Mutating a minibinder against a sigma-70 region 2 protein

The surface covered by our binder combined helices bearing tryptophan, leucine and charged side chains with a loop of small polar and hydrophobic residues. It belonged to an RNA polymerase sigma-70 region 2 domain-containing protein from unclassified Gemmatimonadota. Every structure, and every verdict on whether binding rose, fell or held, was computed rather than measured.

The target sequence: MRTSEPCDTAGNPEVPDASLVARIATKRDRQALDLLYRRHGGALYDVALGIVPDPVEARRSVAWVFRQAWRTPALFGSTLVPVSAWLVELTRTDACARARNHRSNGNGQIRQAETSRDGVAQRRRAEP

The starting binder: SWFERHLRVFRRLALSLFSSSEREEIERAIREVEEAGSESDEDLMKVRSVFDRLAREARARAQ

In silico complex, binder last:
């Protein structure tokens, strides 16, 4: 029996962020990550841009934060701290670091990701 | 570094959530992982575990 689901409660706002994080942690649920990004990405971008006034760096900061959520979802959110607050604070710390690098690049090219062979043919991942 | 950015989040949140003795526990956990030098996800989870416990205790105290 198919019940007419009025958009299954919109699929977006009804699912708590913590549930999305848990699905990433237990099931590697990429759709949960996408939903977190759609839900919070704009606000995080605004936070980052207010700290590093460079749209490219601000977008990279947001992307980096969501890579952290994908990589180690268990770090996001706790009993007293909603996931969104954790996302915001991590964005702030990352954007601050980028703002420092932005300021110090006036003496030529600054390459945080040197041509390291550390990853050994691992240049596949976007470095910070 | 990426690792330091995560550690800073723990510090910033602890300032707004925890008493000074609880913040000292967080700082101790952070110092331990900094001294280990491995900068791994496992290290972050150790700090998070302490953070989680303190958060639960703080909530229970507020009731």
């Amino acid at each position: 029996m198919r019940t007419s689901e009025p958009c299954d409660t919109a699929g977006n706002p009804e699912v708590p962020d913590a549930s999305l994080v848990a699905r990433i942690a237990t099931k590697r649920d990429r759709q949960a990550l996408d939903l977190l990004y759609r839900r919070h990405g704009g606000a995080l971008y605004d936070v980052a841009l207010g700290i590093v006034p460079d749209p490219v760096e601000a977008r990279r900061s947001v992307a980096w934060v969501f890579r952290q959520a994908w990589r180690t979802p268990a770090l996001f959110g706790s009993t007293l701290v909603p996931v969104s607050a954790w996302l915001v604070e991590l964005t702030r710390t990352d954007a601050c670091a980028r703002a420092r690098n932005h300021r110090s690049n006036g003496n030529g090219q600054i390459r945080q990701a040197e041509t390291s062979r550390d990853g050994v043919a691992q240049r596949r991942r976007a470095e910070p | 570094s990426w690792f330091e950015r995560h550690l800073r989040v723990f510090r910033r949140l602890a300032l707004s959530l925890f008493s000074s003795s609880e913040r000292e526990e967080i700082e101790r956990a952070i110092r331990e992982v900094e001294e280990a030098g491995s900068e791994s996800d496992e290290d972050l989870m150790k700090v998070r575990s302490v953070f989680d416990r303190l958060a639960r205790e703080a909530r229970a105290r507020a009731q």

The binder had 63 residues, so all residues named below with numbers of 64 or higher belonged to the target. Each candidate was made from, and compared with, the baseline, meaning the best design up to that point.

1. The first candidate had lysine in place of Phe10, which lay in the binder's first helix against the target's Trp86. Predicted binding was greatly reduced. No reliable bound arrangement emerged, probably because a charged amine was a poor substitute for a ring packed against tryptophan.

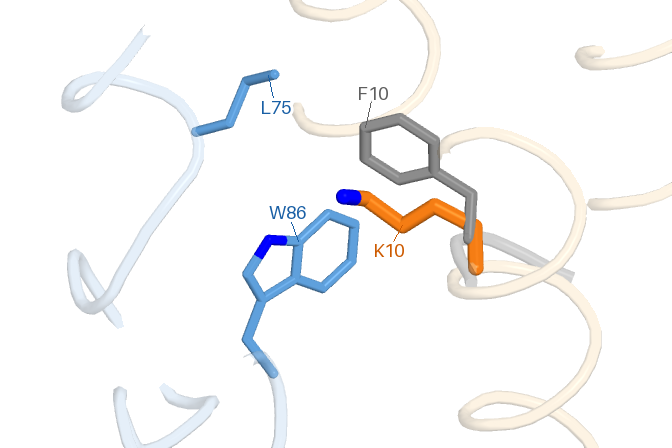
Lysine in place of Phe10 near target Leu75 and Trp86, with the old side chain gray, the new one orange and target residues blue. Only one of the repeated predictions is pictured each time, with dashes for its possible hydrogen bonds; only those that persist from model to model count as bonds in the text.

2. In the third helix came aspartate in place of Ala55, which touched the target's Leu80. This was a better predicted binder and became the baseline. Aspartate kept that contact and added hydrogen bonds to Ser78 and the Leu80 backbone, which plausibly outweighed a lost contact between binder Phe51 and Val81.

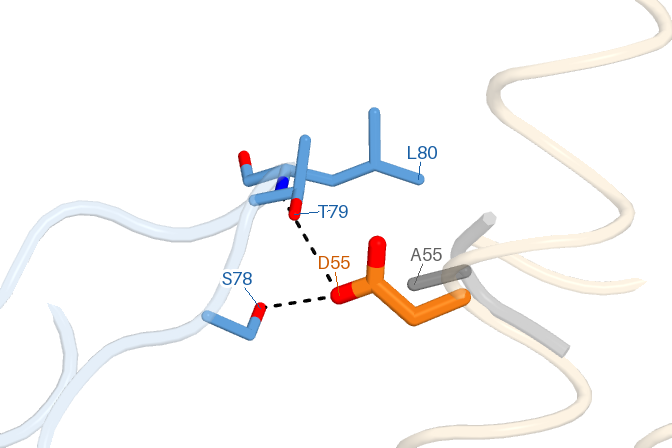
Aspartate in place of Ala55, beside target Ser78, Thr79 and Leu80.

3. Two mutations came together: tyrosine in place of Arg5 and tryptophan in place of Leu13. Arg5 had a salt bridge to the target's Asp94 and rested on Trp64, Thr93 and Ala97, while Leu13 touched Val81, Trp86 and Glu89. The pair was predicted to diminish binding sharply, and gave no trustworthy complex. The lost charge or the added bulk could have been responsible.

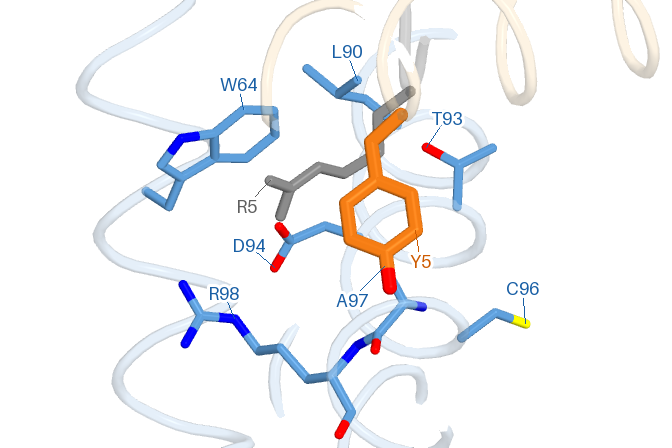
Tyrosine in place of Arg5, overlaid on the earlier pose near target Trp64, Thr93 and Asp94.

4. Next came glutamine in place of Asp52, which had no lasting target contact, and lysine in place of Arg59, which touched Thr79. Predicted binding was improved, and both joined the baseline. Lys59 reached Thr79 and Leu80, Gln52 remained unengaged, and binder Trp2 left Trp64. Either the extra loop contact or the removal of a negative charge may have helped.

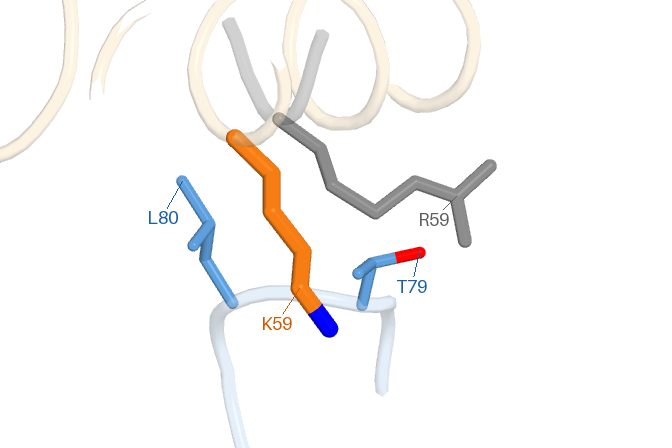
Lysine in place of Arg59, beside target Thr79 and Leu80.

5. This candidate carried methionine in place of Asp41, a third-helix residue with a salt bridge to the target's Arg71 and a hydrogen bond to Thr72. It was a poorer predicted binder, so aspartate stayed. Methionine merely leaned on Thr72, apparently too little to replace two polar interactions.

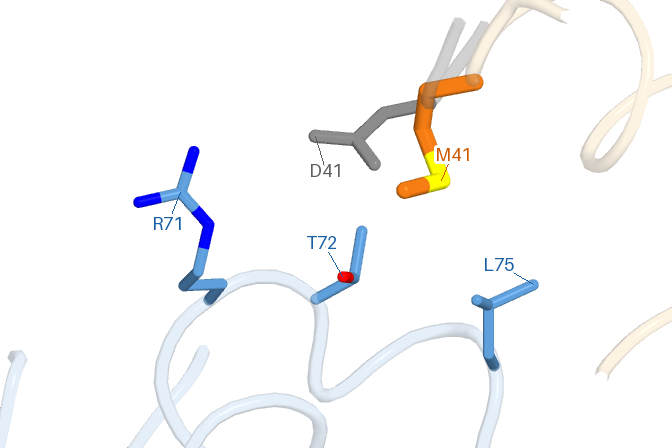
Methionine in place of Asp41, with target Arg71, Thr72 and Leu75.

6. Two turns along came leucine in place of Arg48, which hydrogen-bonded to the target backbone at Ala74, Leu75 and Gly77. Predicted binding was much reduced. Leucine touched Leu75 and Ser78, but its side chain could donate no hydrogen bonds, a likely cause of the drop. Several hydrophobic contacts elsewhere also disappeared.

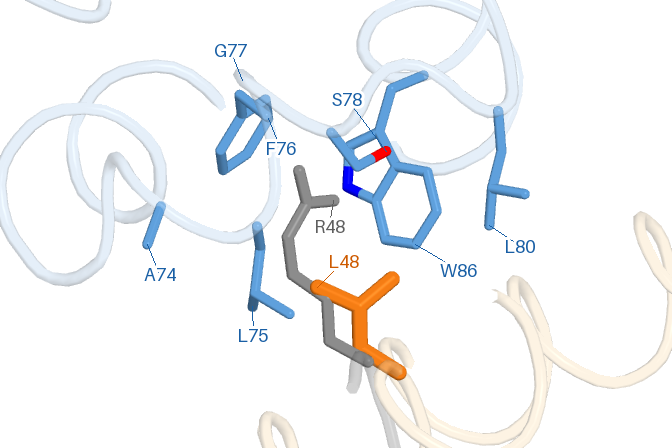
Leucine in place of Arg48, with target Ala74, Leu75, Gly77 and Ser78.

7. Then came proline in place of Asp55, which by now hydrogen-bonded to the target's Ser78, Thr79 and Leu80. The result was a far poorer predicted binder. At this position only packing against Leu80 survived. Losing the hydrogen bonds probably mattered, and proline may also have strained the helix.

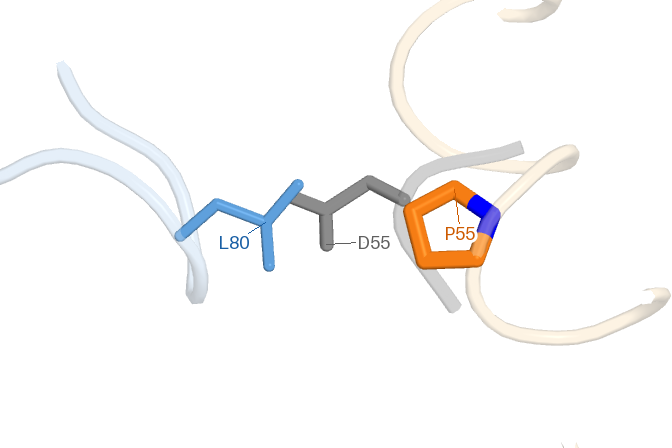
Proline in place of Asp55 near target Leu80, with the old binder overlaid on the new pose.

8. The first helix received glutamine in place of Arg12, whose positive charge lay near the target's Arg92. Predicted binding was essentially unchanged, and the baseline stood. Glutamine only grazed Glu89, suggesting that the repulsion it removed had cost little.

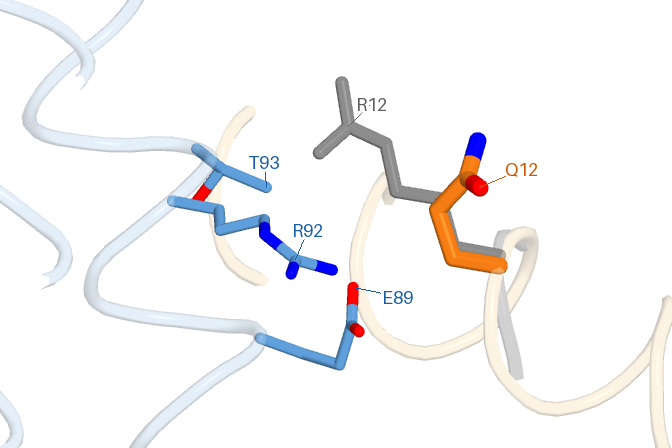
Glutamine in place of Arg12, with target Glu89, Arg92 and Thr93.

9. Another pair put phenylalanine in place of Leu13, which contacted the target's Val81, Trp86 and Glu89, and aspartate in place of Leu44, which contacted Leu75. Together they were predicted to diminish binding greatly, and the binder could not be placed with confidence. Crowding at position 13 and a charge against Leu75 were both plausible causes, but neither was tested alone.

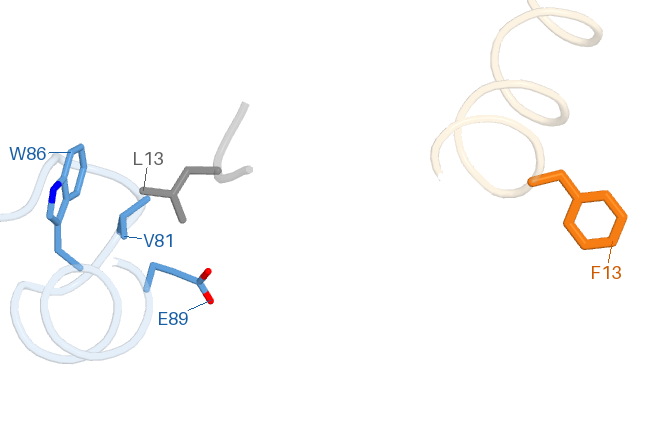
Phenylalanine in place of Leu13, overlaid on the earlier pose near target Val81, Trp86 and Glu89.

10. The next candidate had isoleucine in place of Leu44, that third-helix neighbor of the target's Leu75. Predicted binding was reduced, and leucine was retained. Isoleucine still touched Leu75, but binder Asp41 lost its hydrogen bond to Thr72, and binder Met45 left Ala74. Branching closer to the backbone may have shifted the local fit.

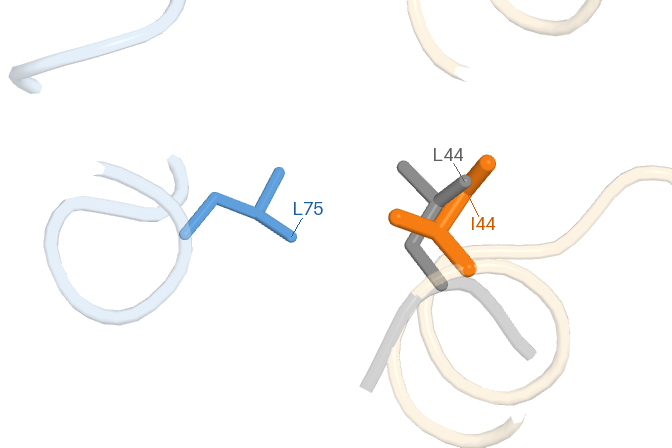
Isoleucine in place of Leu44, beside target Leu75.

11. Here the mutation was arginine in place of Val9, which sat among the target's Trp86, Glu89 and Leu90. This made a much poorer predicted binder. Arginine kept those neighbors, reached Phe76 and hydrogen-bonded to the Leu75 backbone, but binder Arg5, Leu17 and Arg48 each lost an interaction. Fitting a long, charged side chain into this largely hydrophobic spot seemingly disturbed the wider interface.

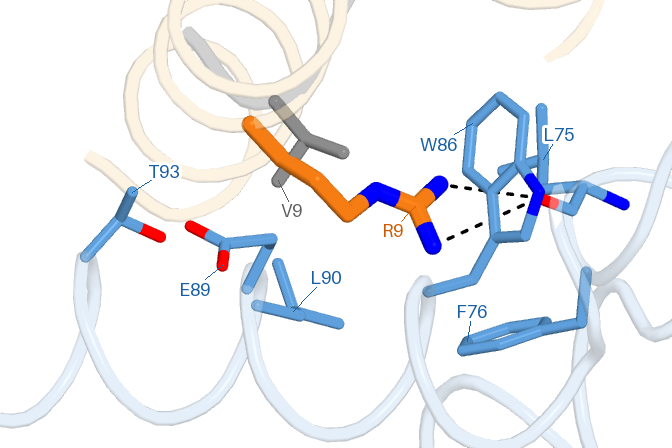
Arginine in place of Val9, among target Leu75, Phe76, Trp86, Glu89 and Leu90.

12. In the third helix, arginine went in place of Phe51, which rested on the target's Trp86. Predicted binding was severely reduced, with no dependable model of the complex. As at position 10, the likely problem was trading an aromatic partner of that tryptophan for a charge.

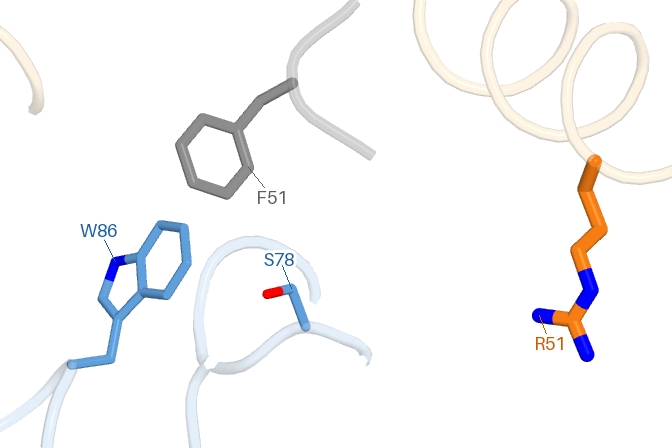
Arginine in place of Phe51, overlaid on the earlier pose near target Ser78 and Trp86.

13. Asparagine in place of Leu44 again altered the contact with the target's Leu75. It was predicted to diminish binding strongly, and no convincing bound structure was found. Alongside the milder loss with isoleucine, this suggested that the site needed a hydrophobic side chain, preferably with leucine's shape.

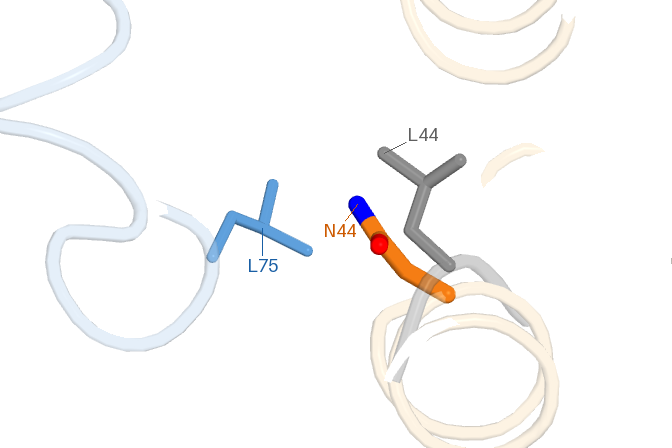
Asparagine in place of Leu44, overlaid on the earlier pose beside target Leu75.

14. Lysine went in place of Arg48, the hydrogen-bond donor to the target backbone at Ala74, Leu75 and Gly77. The mutation was predicted to boost binding and entered the baseline. Lysine preserved those bonds and gained contact with Trp86, while binder Met45 reached Thr72 and binder Phe51 regained Val81. Unlike leucine, it could still satisfy the backbone carbonyls, and its slimmer tip perhaps fitted better than arginine's.

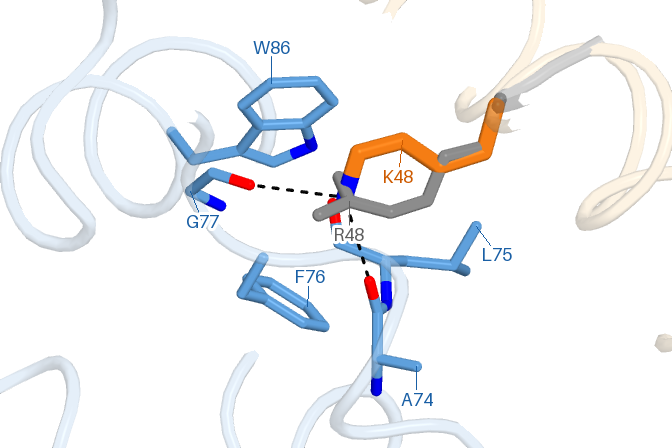
Lysine in place of Arg48, with target Ala74, Leu75, Gly77 and Trp86.

15. The second helix received alanine in place of Glu24, which made no persistent contact with the target. Predicted binding stayed about level, and the mutation was not kept. Alanine was equally unengaged, as expected for a position away from the interface.

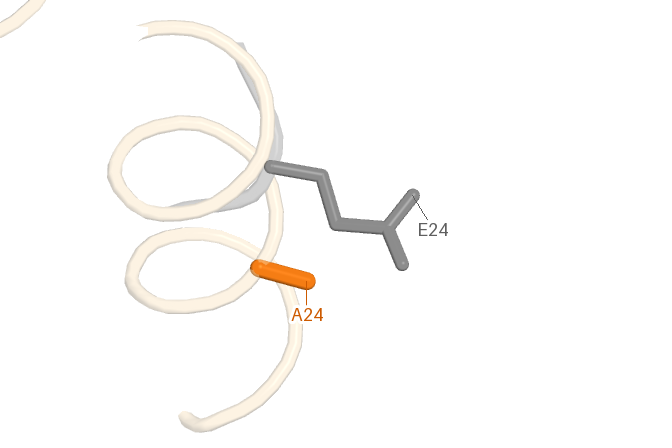
Alanine in place of Glu24, with no target residue near enough to draw.

16. This candidate had valine in place of Arg8, which lay against the target's Thr93. Predicted binding was much the same, so the baseline remained. Valine also touched Thr93, implying that this contact did not depend on arginine's charge or length.

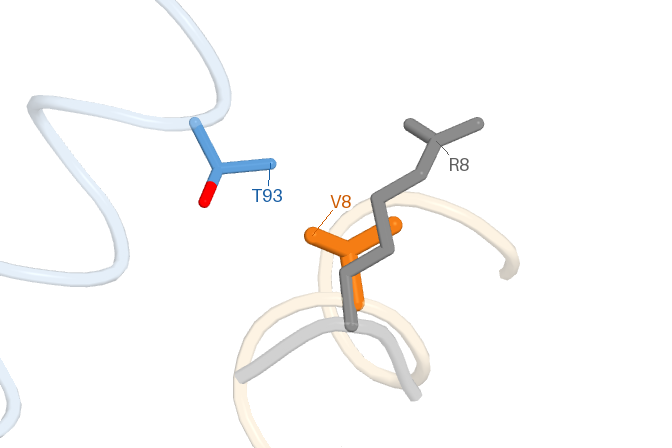
Valine in place of Arg8, beside target Thr93.

The best design was therefore candidate 14, carrying Lys48, Gln52, Asp55 and Lys59. It was a far better predicted binder than the starting design, with a confidently modelled interface.

Its sequence: SWFERHLRVFRRLALSLFSSSEREEIERAIREVEEAGSESDEDLMKVKSVFQRLDREAKARAQ

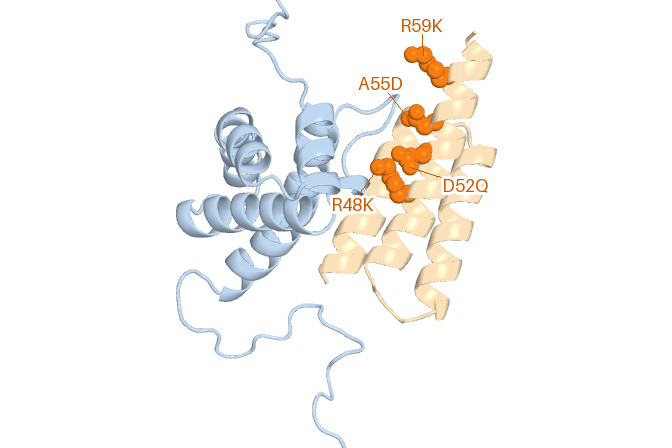
The whole final complex, with the target pale blue, the binder pale orange and side chains that differ from the start as orange spheres.

So what did this target want? The predictions favored a hydrophobic center, with compact Val9 and aromatic Phe10 and Phe51 around the target's Trp86, and leucine at binder position 44 against Leu75. Binder Leu13 shared that center and Arg5 paired with Asp94, although both were changed only alongside other mutations.

Around the center, the predictions favored matched polar groups on the binder: aspartate at 41 for Arg71 and Thr72, lysine at 48 for the backbone of Ala74, Leu75 and Gly77, and aspartate at 55 for the loop from Ser78 to Leu80. Gln52 and Lys59 were favored as a pair, while positions 8, 12 and 24 tolerated the replacements tried. The predictions argued against putting charged or polar side chains in place of the central hydrophobic ones, and against exchanging hydrogen-bonding side chains for nonpolar contact alone.